The target is the DUF6647 domain-containing protein from Tropicimonas, and the binder is a 78-residue minibinder.

Target sequence: MRWMLLAGLSASWPNCATADNCLFLSQSTHTVQVAEATDLWTWVTDKMEIDVEGKPPWICAVPEEILVSLRYGSDVSVPPAVGIEALYDSASRHVLVSDTWKGLDPASLSVLVHEFVHHAHAVTGRRFACAEHGEKEAYAVQAVWLKQWNLDLQTAIGIDDFTLLVLTTCSYYWF

Starting binder: MSVEERFERNLELFREELEKAREEYGDSYSRYHVRVEAPDEDGEEVVLEEEIEVPDENPRMLSNLVRMFPKQLRIEKL

Predicted structure:
Amino acid sequence: MRWMLLAGLSASWPNCATADNCLFLSQSTHTVQVAEATDLWTWVTDKMEIDVEGKPPWICAVPEEILVSLRYGSDVSVPPAVGIEALYDSASRHVLVSDTWKGLDPASLSVLVHEFVHHAHAVTGRRFACAEHGEKEAYAVQAVWLKQWNLDLQTAIGIDDFTLLVLTTCSYYWF
Amino acid sequence: MSVEERFERNLELFREELEKAREEYGDSYSRYHVRVEAPDEDGEEVVLEEEIEVPDENPRMLSNLVRMFPKQLRIEKL
């Protein structure tokens, strides 16, 4: 047994407890602790019928302008019409949320459900014909979560059926 | 399907949703000029243009429009 010692919990754990894996983006980002995160991750993996060992992804609060830049790139020619609350960063395998996101109700927690589906895709190596096809399952699982609260995508996050069609259809279909 | 046929299909779908949006969001709207430059089947650049109306209370329709007309789209508010 390596002793690392793990019994040396004090040396590792204080550093882990104070380490902020979210600083990779900028000094204005930080880890958010979400009490529901482990239960949400278990729920998501159960609904997707996957057996993944591990903890939920880290959740980082970031300024909305960073989310906009990550989602649309630095060459954004049309301002986002709707605020961006979260996205999944595949490189770090972290969930990024807006620094205004609170996670205080089922609608806001459904945002984590959506991004946790992307994490499940990443850790299982799932590939899609296009990114929009990965969004299809993420919205479907999110809608199942919301239904438990008598909510849907439109009432919870303002995504109507037409927007859902557009967000889940590969761009090459359009043009 | 030709570039022109795809442009018209996408506009028809968008206009159908615009009519639904007018009933839901009332008569407050803004007008936009939409311009798409794309090569046709022979590699010749074609320019496709249209005016659309977007409800002021549902700006998400602009984001939908951008996704339905990829990279060569230009939108100008009138």

No laboratory measurement supports the structures or the binding outcomes described here; all of them are computed predictions.

Trial 1 makes R67M + M68Q in the starting design. Both residues sit on the binder's second helix. R67 forms a salt bridge with the target's E132 and lies against V166 and L167, though near the like-charged R71. M68 is buried against the target's F162, V166 and W174. In comparison to the starting design, the binder carrying R67M + M68Q shows a large predicted loss of affinity for the target. The model no longer settles on a reliable placement, so no new contacts can be read. A likely factor is that Q68 brings a polar group to a greasy, partly aromatic patch. The starting design is kept.

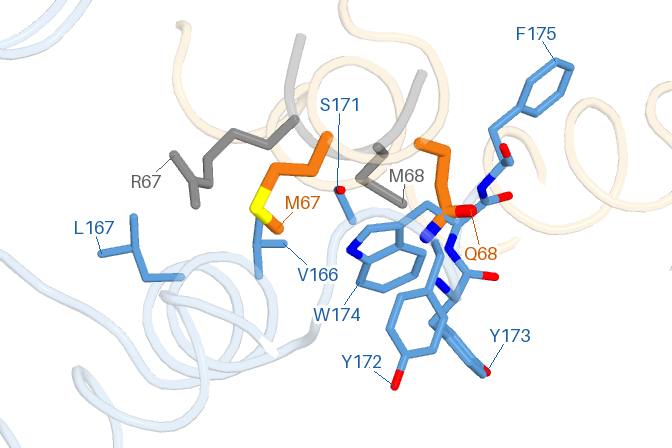
R67M + M68Q laid onto the earlier design's pose, with the old side chains in gray, the new ones in orange and target residues, including V166, L167 and W174, in blue. These views use one predicted model apiece and draw its polar contacts as dashes; the text counts only contacts that most of the models share.

Trial 2 returns to the starting design and makes R9H + R60Q. On helix 1, R9 hydrogen-bonds through its side chain to the backbone of the target's Y173 and W174 and packs against Y173. On helix 2, R60 lies against V82 and T163 and hydrogen-bonds to the backbone of G158. R9H + R60Q within the binding region is predicted to disfavor binding to the target, by a clear margin. Q60 keeps the G158 bond and adds one to T163, but H9 has no lasting contact with the target, and the binder's L13 loses W174. The shorter histidine probably cannot replace arginine's reach. The starting design stays the best.

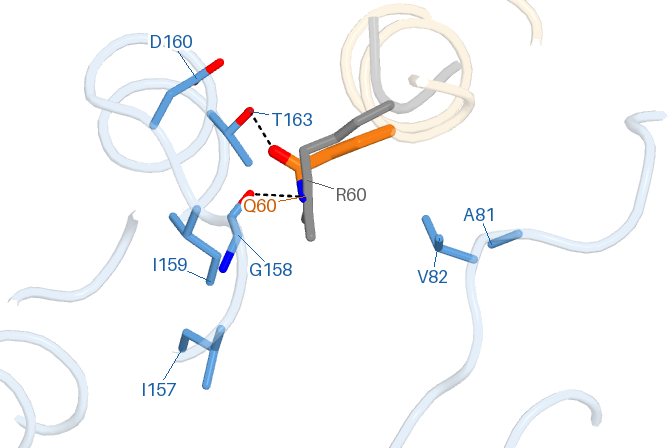
R60Q beside the target's V82, G158 and T163.

Trial 3, again from the starting design, makes R9V + R67W. The old residues are the arginine bonded to the backbone of Y173 and W174, and the one paired with E132 beside V166 and L167. In terms of binding the target, R9V + R67W presumably makes the binder far inferior to the best design so far. The predicted pose is too uncertain to assign contacts to V9 or W67. Valine's side chain cannot hydrogen-bond, which may explain part of the loss; the share owed to W67 is unknown. The starting design is retained.

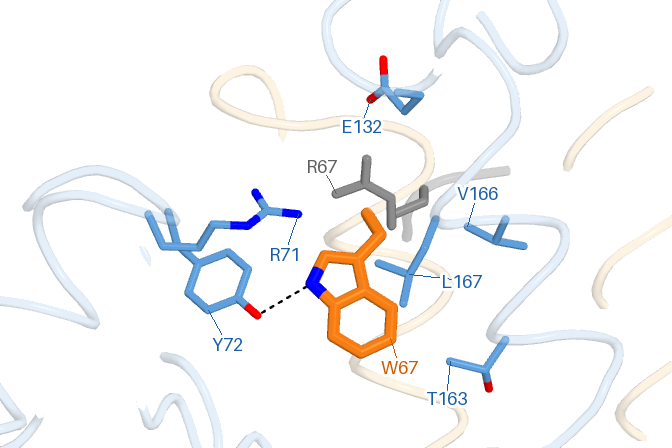
R67W near the target's R71, E132, V166 and L167.

Trial 4 makes R60P + M68K in the starting design. R60 contributes its bond to the G158 backbone and its packing on V82 and T163; M68 fills the space beside F162, V166 and W174. In comparison to the best design so far, the binder carrying R60P + M68K shows a plain predicted loss of affinity for the target. The binder moves on the target's surface. P60 keeps only slight contact with V82 and T163. K68 gains a salt bridge with E132 and hydrogen bonds to the backbone of V166 and T169, yet gives up F162 and W174. These polar gains apparently do not repay the lost nonpolar packing. The starting design remains in place.

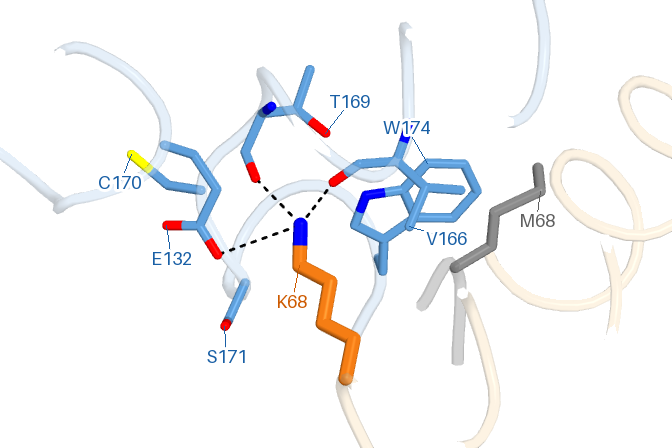
M68K near the target's E132, V166, T169 and W174, with the old binder laid onto the new pose.

Trial 5 tests R60L + M68V at the same two positions of the starting design, where the arginine bonds to the G158 backbone and the methionine packs on F162, V166 and W174. R60L + M68V within the binding region is predicted to disfavor binding to the target strongly. No dependable arrangement emerges for either new side chain. Valine is nonpolar like methionine but shorter, so it may fill the patch less well, while L60 cannot make the arginine's hydrogen bond. The starting design still stands.

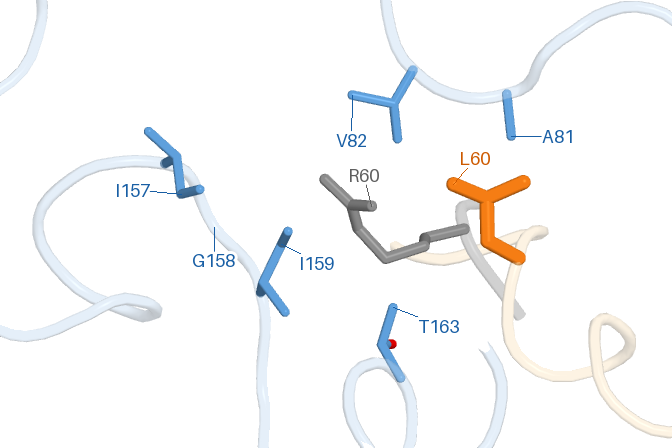
R60L laid onto the earlier design's pose, near the target's V82, G158 and T163.

Trial 6 makes F7Y + S63G in the starting design. F7, on helix 1, only grazes the target's F175; S63, on helix 2, only grazes A81. In terms of binding the target, F7Y + S63G presumably makes the binder superior to the best design so far, by a clear margin. Y7 now lightly touches W174 as well as F175, and G63 lies near V82 instead of A81. These contacts are too slight to explain the gain, and the two mutations are not separated. The double mutant becomes the best design so far.

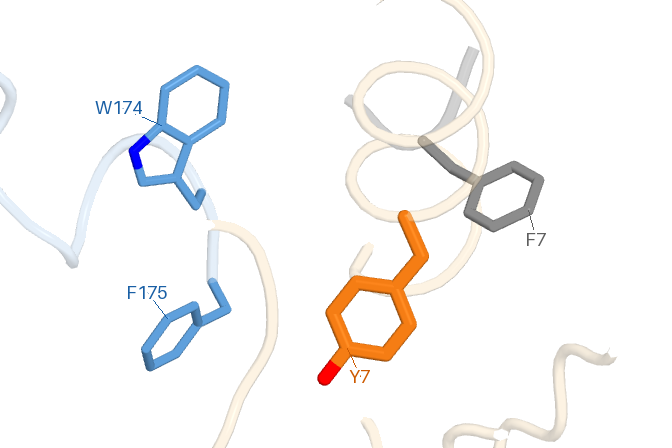
F7Y beside the target's W174 and F175.

Trial 7 builds on that design with E17R + R67V. E17, toward the end of helix 1, packs on the target's F162. R67 packs on V166 and L167 while sitting close to the like-charged R71. In comparison to the best design so far, the binder carrying E17R + R67V shows a large predicted gain in affinity for the target. R17 still packs on F162 and adds a salt bridge with D160, while V67 keeps V166. Elsewhere, the binder's Y25 bonds to Q154 and N58 to the backbone of G158. Opposite charges at R17 and D160, and relief of the repulsion at R71, plausibly help, though the pair was tried only together. This design is carried forward.

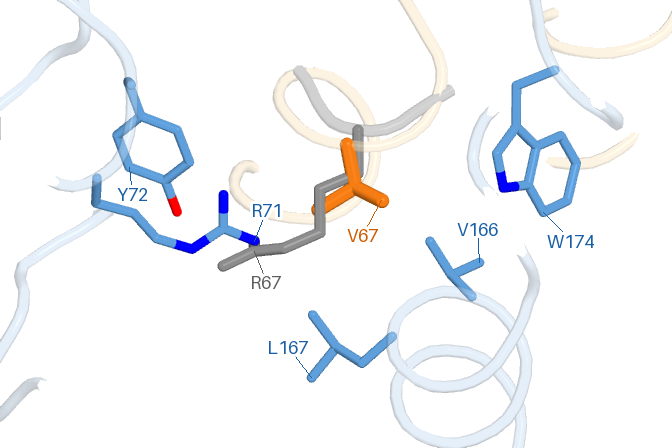
R67V near the target's R71, V166 and L167.

Trial 8 makes N10Y + V66I in the new best design. N10, on helix 1, hydrogen-bonds to the backbone of the target's W174 and packs on its ring; V66, on helix 2, packs on Y72. N10Y + V66I within the binding region is predicted to disfavor binding to the target, and by a wide margin. The binding mode becomes unclear, leaving no contacts to compare. Tyrosine is much bulkier than asparagine and may crowd W174, but isoleucine's part cannot be separated. The best design does not change.

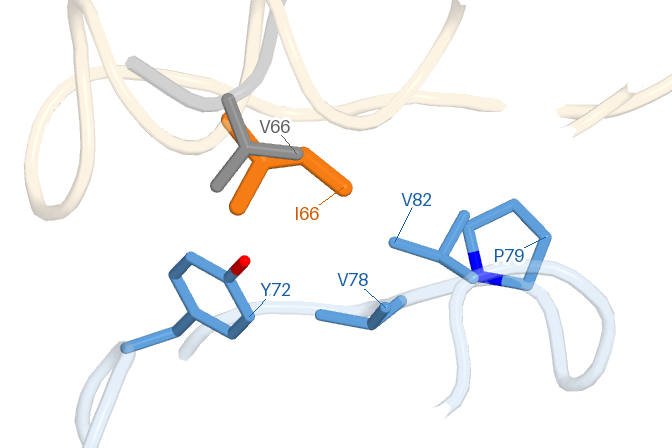
V66I near the target's Y72, V78 and V82.

Trial 9 makes R6N + V67I in the best design so far. R6, on helix 1, lightly touches the target's Y173, W174 and F175, and V67 packs on V166. In terms of binding the target, R6N + V67I presumably makes the binder plainly inferior to the best design so far. N6 loses its touch on Y173, whereas I67 keeps V166 and adds L167. The added packing does not bring a better prediction, and the contacts alone do not say why. The parent is kept.

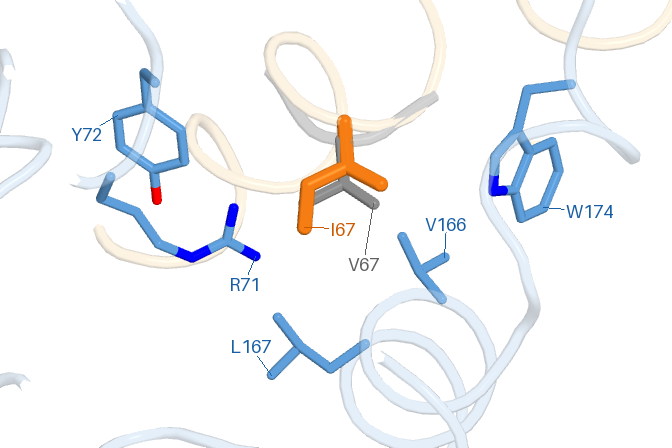
V67I beside the target's V166 and L167.

Trial 10 makes N10G + F69I in the best design so far. N10 provides the bond to the W174 backbone and packs on that residue; F69, in the loop after helix 2, lightly touches F175. In comparison to the best design so far, the binder carrying N10G + F69I shows a large predicted loss of affinity for the target. Its position on the target cannot be modelled with confidence. Glycine has no side chain with which to bond or pack, a probable contributor. The best design is unchanged.

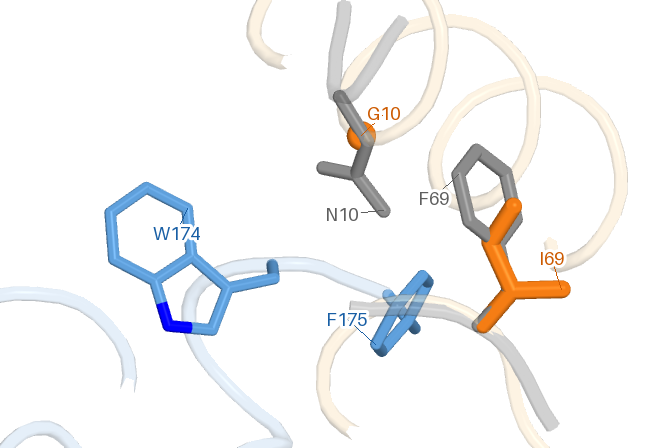
N10G + F69I near the target's W174 and F175.

Trial 11 makes P59E + R60S in the best design so far. Both sit at the start of helix 2, where P59 packs on the target's A81 and R60 now hydrogen-bonds to the backbone of I157. P59E + R60S within the binding region is predicted to favor binding to the target, by a clear margin. E59 still packs on A81, S60 just brushes A81 and V82, and L62 gains packing on P79. Against that, L13 loses F162, Y25 loses its bond to Q154, and Y32 leaves P79. With contacts both won and lost, the gain is not clearly explained. The design becomes the best so far.

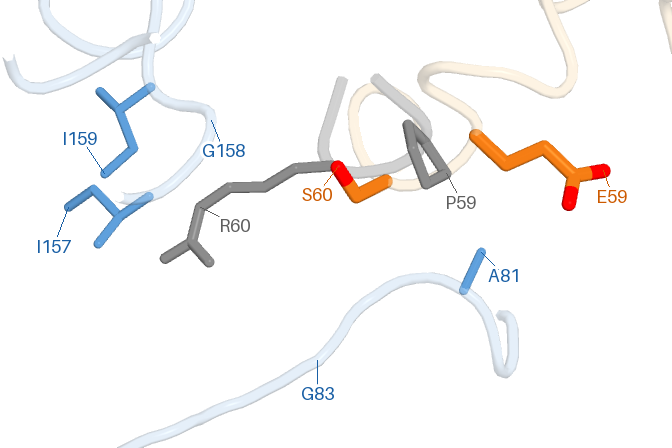
P59E + R60S near the target's A81, I157 and G158.

Trial 12 makes E59V + G63F in this design. E59 packs on the target's A81, and G63 lies lightly against V82. In terms of binding the target, E59V + G63F presumably makes the binder far inferior to the best design so far. The computed complex is not well defined, so neither new residue can be placed. A large phenylalanine where glycine sat close to the target may well clash. The parent is retained.

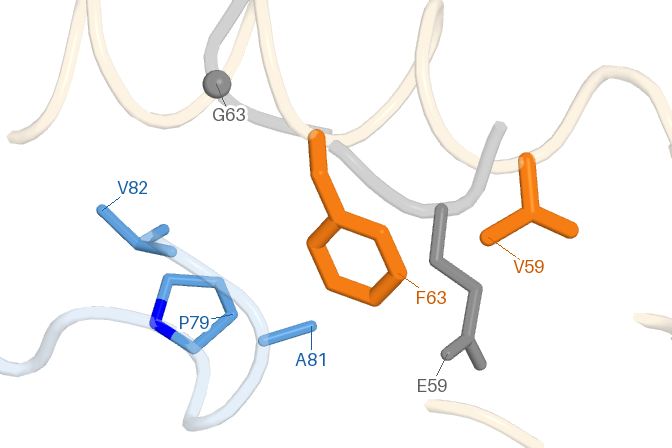
E59V + G63F near the target's P79, A81 and V82.

Trial 13 makes M68Y + R74K in the best design so far. M68 packs on the target's F162, V166 and W174; R74, on the binder's third strand, lightly touches D75 and S77. In comparison to the best design so far, the binder carrying M68Y + R74K shows a large predicted loss of affinity for the target. No trustworthy pose is returned. R74K preserves the positive charge, so the bulkier, more rigid tyrosine may be the greater disturbance, though this is not isolated. The best design stands.

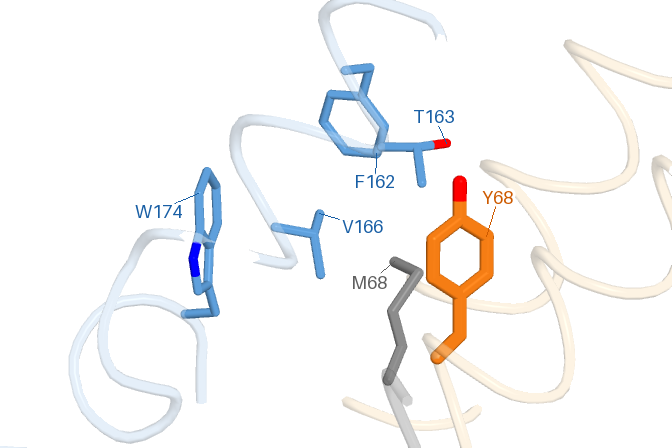
M68Y among the target's F162, V166 and W174.

Trial 14 makes R9Y + L62F in the best design so far. R9 bonds to the backbone of the target's Y173 and packs on its side chain, and L62 packs on P79. R9Y + L62F within the binding region is predicted to disfavor binding to the target severely. The model gives no firm location for either aromatic residue. Tyrosine lacks arginine's long, charged side chain, which may matter here. The parent remains the best.

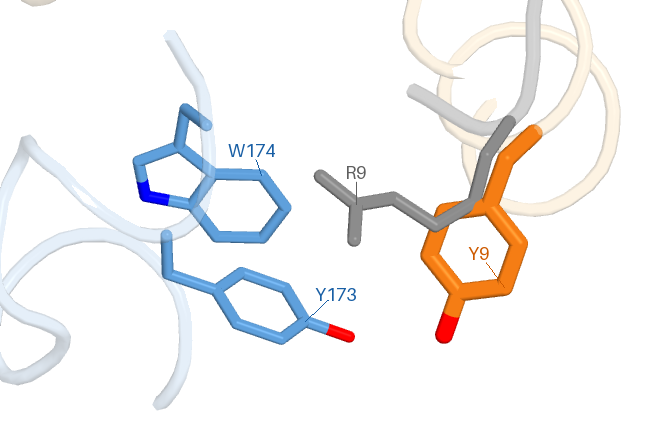
R9Y laid onto the earlier design's pose, near the target's Y173 and W174.

Trial 15 makes R9L + L13A in the best design so far. The two lie along helix 1: R9 at Y173, as before, and L13 packed on the target's W174. In terms of binding the target, R9L + L13A presumably makes the binder far inferior to the best design so far. Once more the interface cannot be resolved. Leucine cannot form the arginine's hydrogen bond, and alanine offers W174 less surface, so both may contribute. The best design is kept.

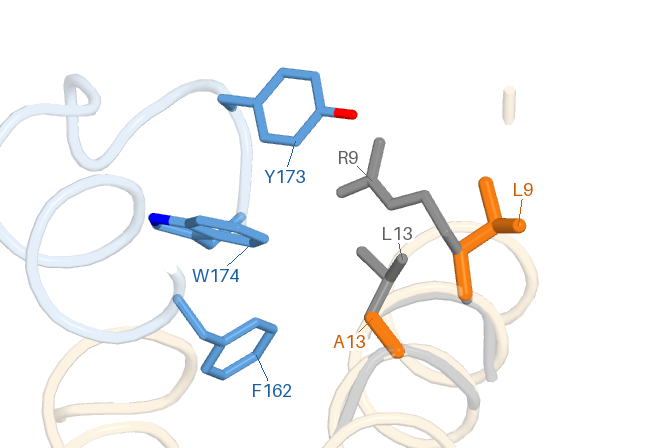
R9L + L13A laid onto the earlier design's pose, near the target's F162, Y173 and W174.

Trial 16 makes N10A + F69N in the best design so far. N10 bonds to the backbone of W174 and packs on it, and F69 lightly touches F175. In comparison to the best design so far, the binder carrying N10A + F69N shows a large predicted loss of affinity for the target. The prediction leaves the binder's placement open. Alanine's side chain cannot hydrogen-bond, a likely part of the cost. The parent carries on.

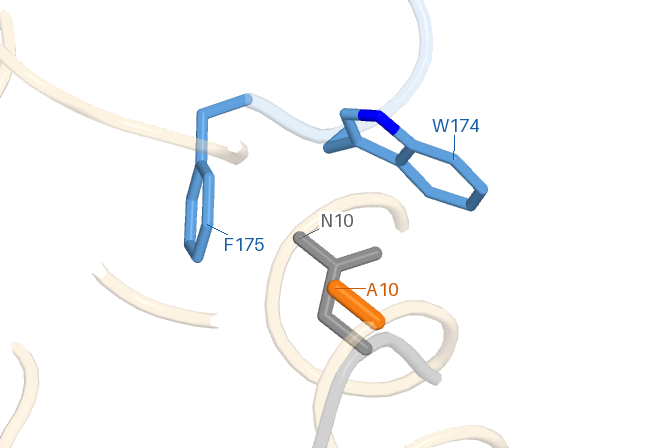
N10A near the target's W174 and F175.

Trial 17 makes Y7R + V67A in the best design so far. Y7 lightly touches the target's W174 and F175, and V67 packs on V166. Y7R + V67A within the binding region is predicted to disfavor binding to the target by a wide margin. Neither replacement can be located reliably. Alanine is smaller than valine and probably covers V166 less well; the effect of R7 is not separable. The best design is not replaced.

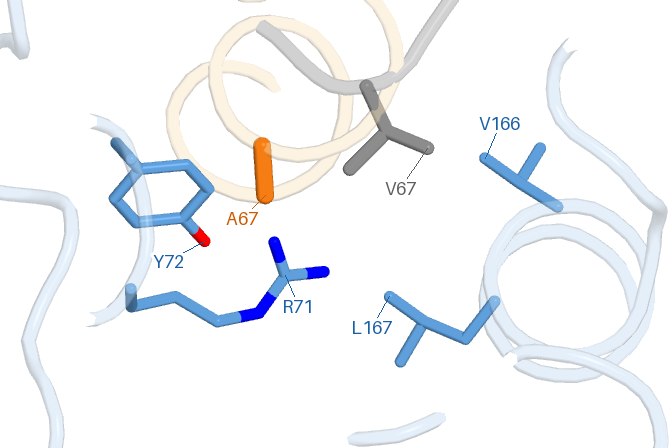
V67A laid onto the earlier design's pose, near the target's R71, V166 and L167.

Trial 18 makes L62I + K71E in the best design so far. L62 packs on the target's P79, and the binder's K71, in the loop after helix 2, lies lightly near D75 and V76. In terms of binding the target, L62I + K71E presumably makes the binder far inferior to the best design so far. The binder shifts, neither new residue holds a lasting contact, and M68 loses F162. Placing a negative charge near D75 may be unfavorable. The parent keeps its place.

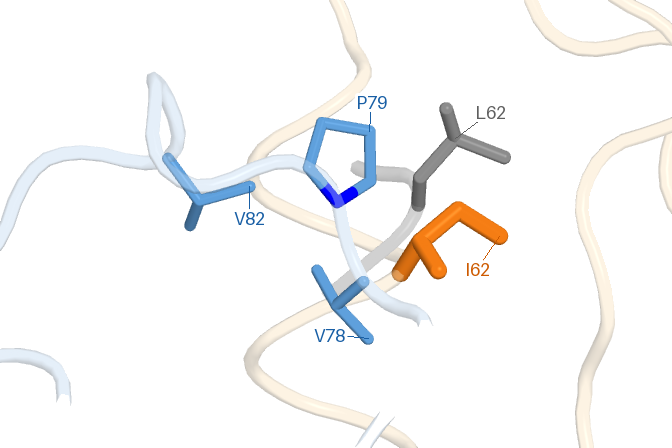
L62I near the target's V78, P79 and V82.

The overall best is therefore the design from trial 11, which carries F7Y, E17R, P59E, R60S, S63G and R67V and is predicted to bind far better than the starting design.

Final binder: MSVEERYERNLELFRERLEKAREEYGDSYSRYHVRVEAPDEDGEEVVLEEEIEVPDENESMLGNLVVMFPKQLRIEKL

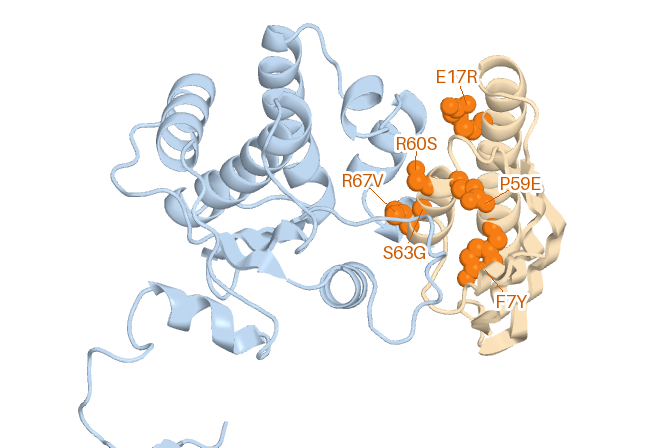
The whole final complex, with the target in pale blue, the binder in pale orange and the side chains that differ from the start as orange spheres.

This target offers a nonpolar, aromatic surface edged with exposed backbone and acidic residues, and the predictions favor a binder that answers each part in kind. On helix 1, they favor a long, hydrogen-bonding arginine at position 9 for the Y173 backbone, and asparagine at 10 for the W174 backbone; every replacement tried at either position fared worse, though always alongside a second mutation. Leucine at 13 suits W174, and a positive charge at 17 suits D160. On helix 2, methionine at 68 appears to fit F162, V166 and W174 best: polar, charged, shorter and aromatic substitutes all came with losses. Position 67 seems to want a modest nonpolar side chain against V166, with valine the only replacement found in an improved design. Leucine at 62 goes with packing on P79, and a small residue at 63 leaves room near V82. Position 60 is less settled, since serine came with a gain while glutamine, proline and leucine did not. What the predictions advise against is polar groups in the patch around M68, loss of the hydrogen-bonding side chains at 9 and 10, and bulk at 63. Because the mutations were made in pairs, each lesson about a single position remains provisional.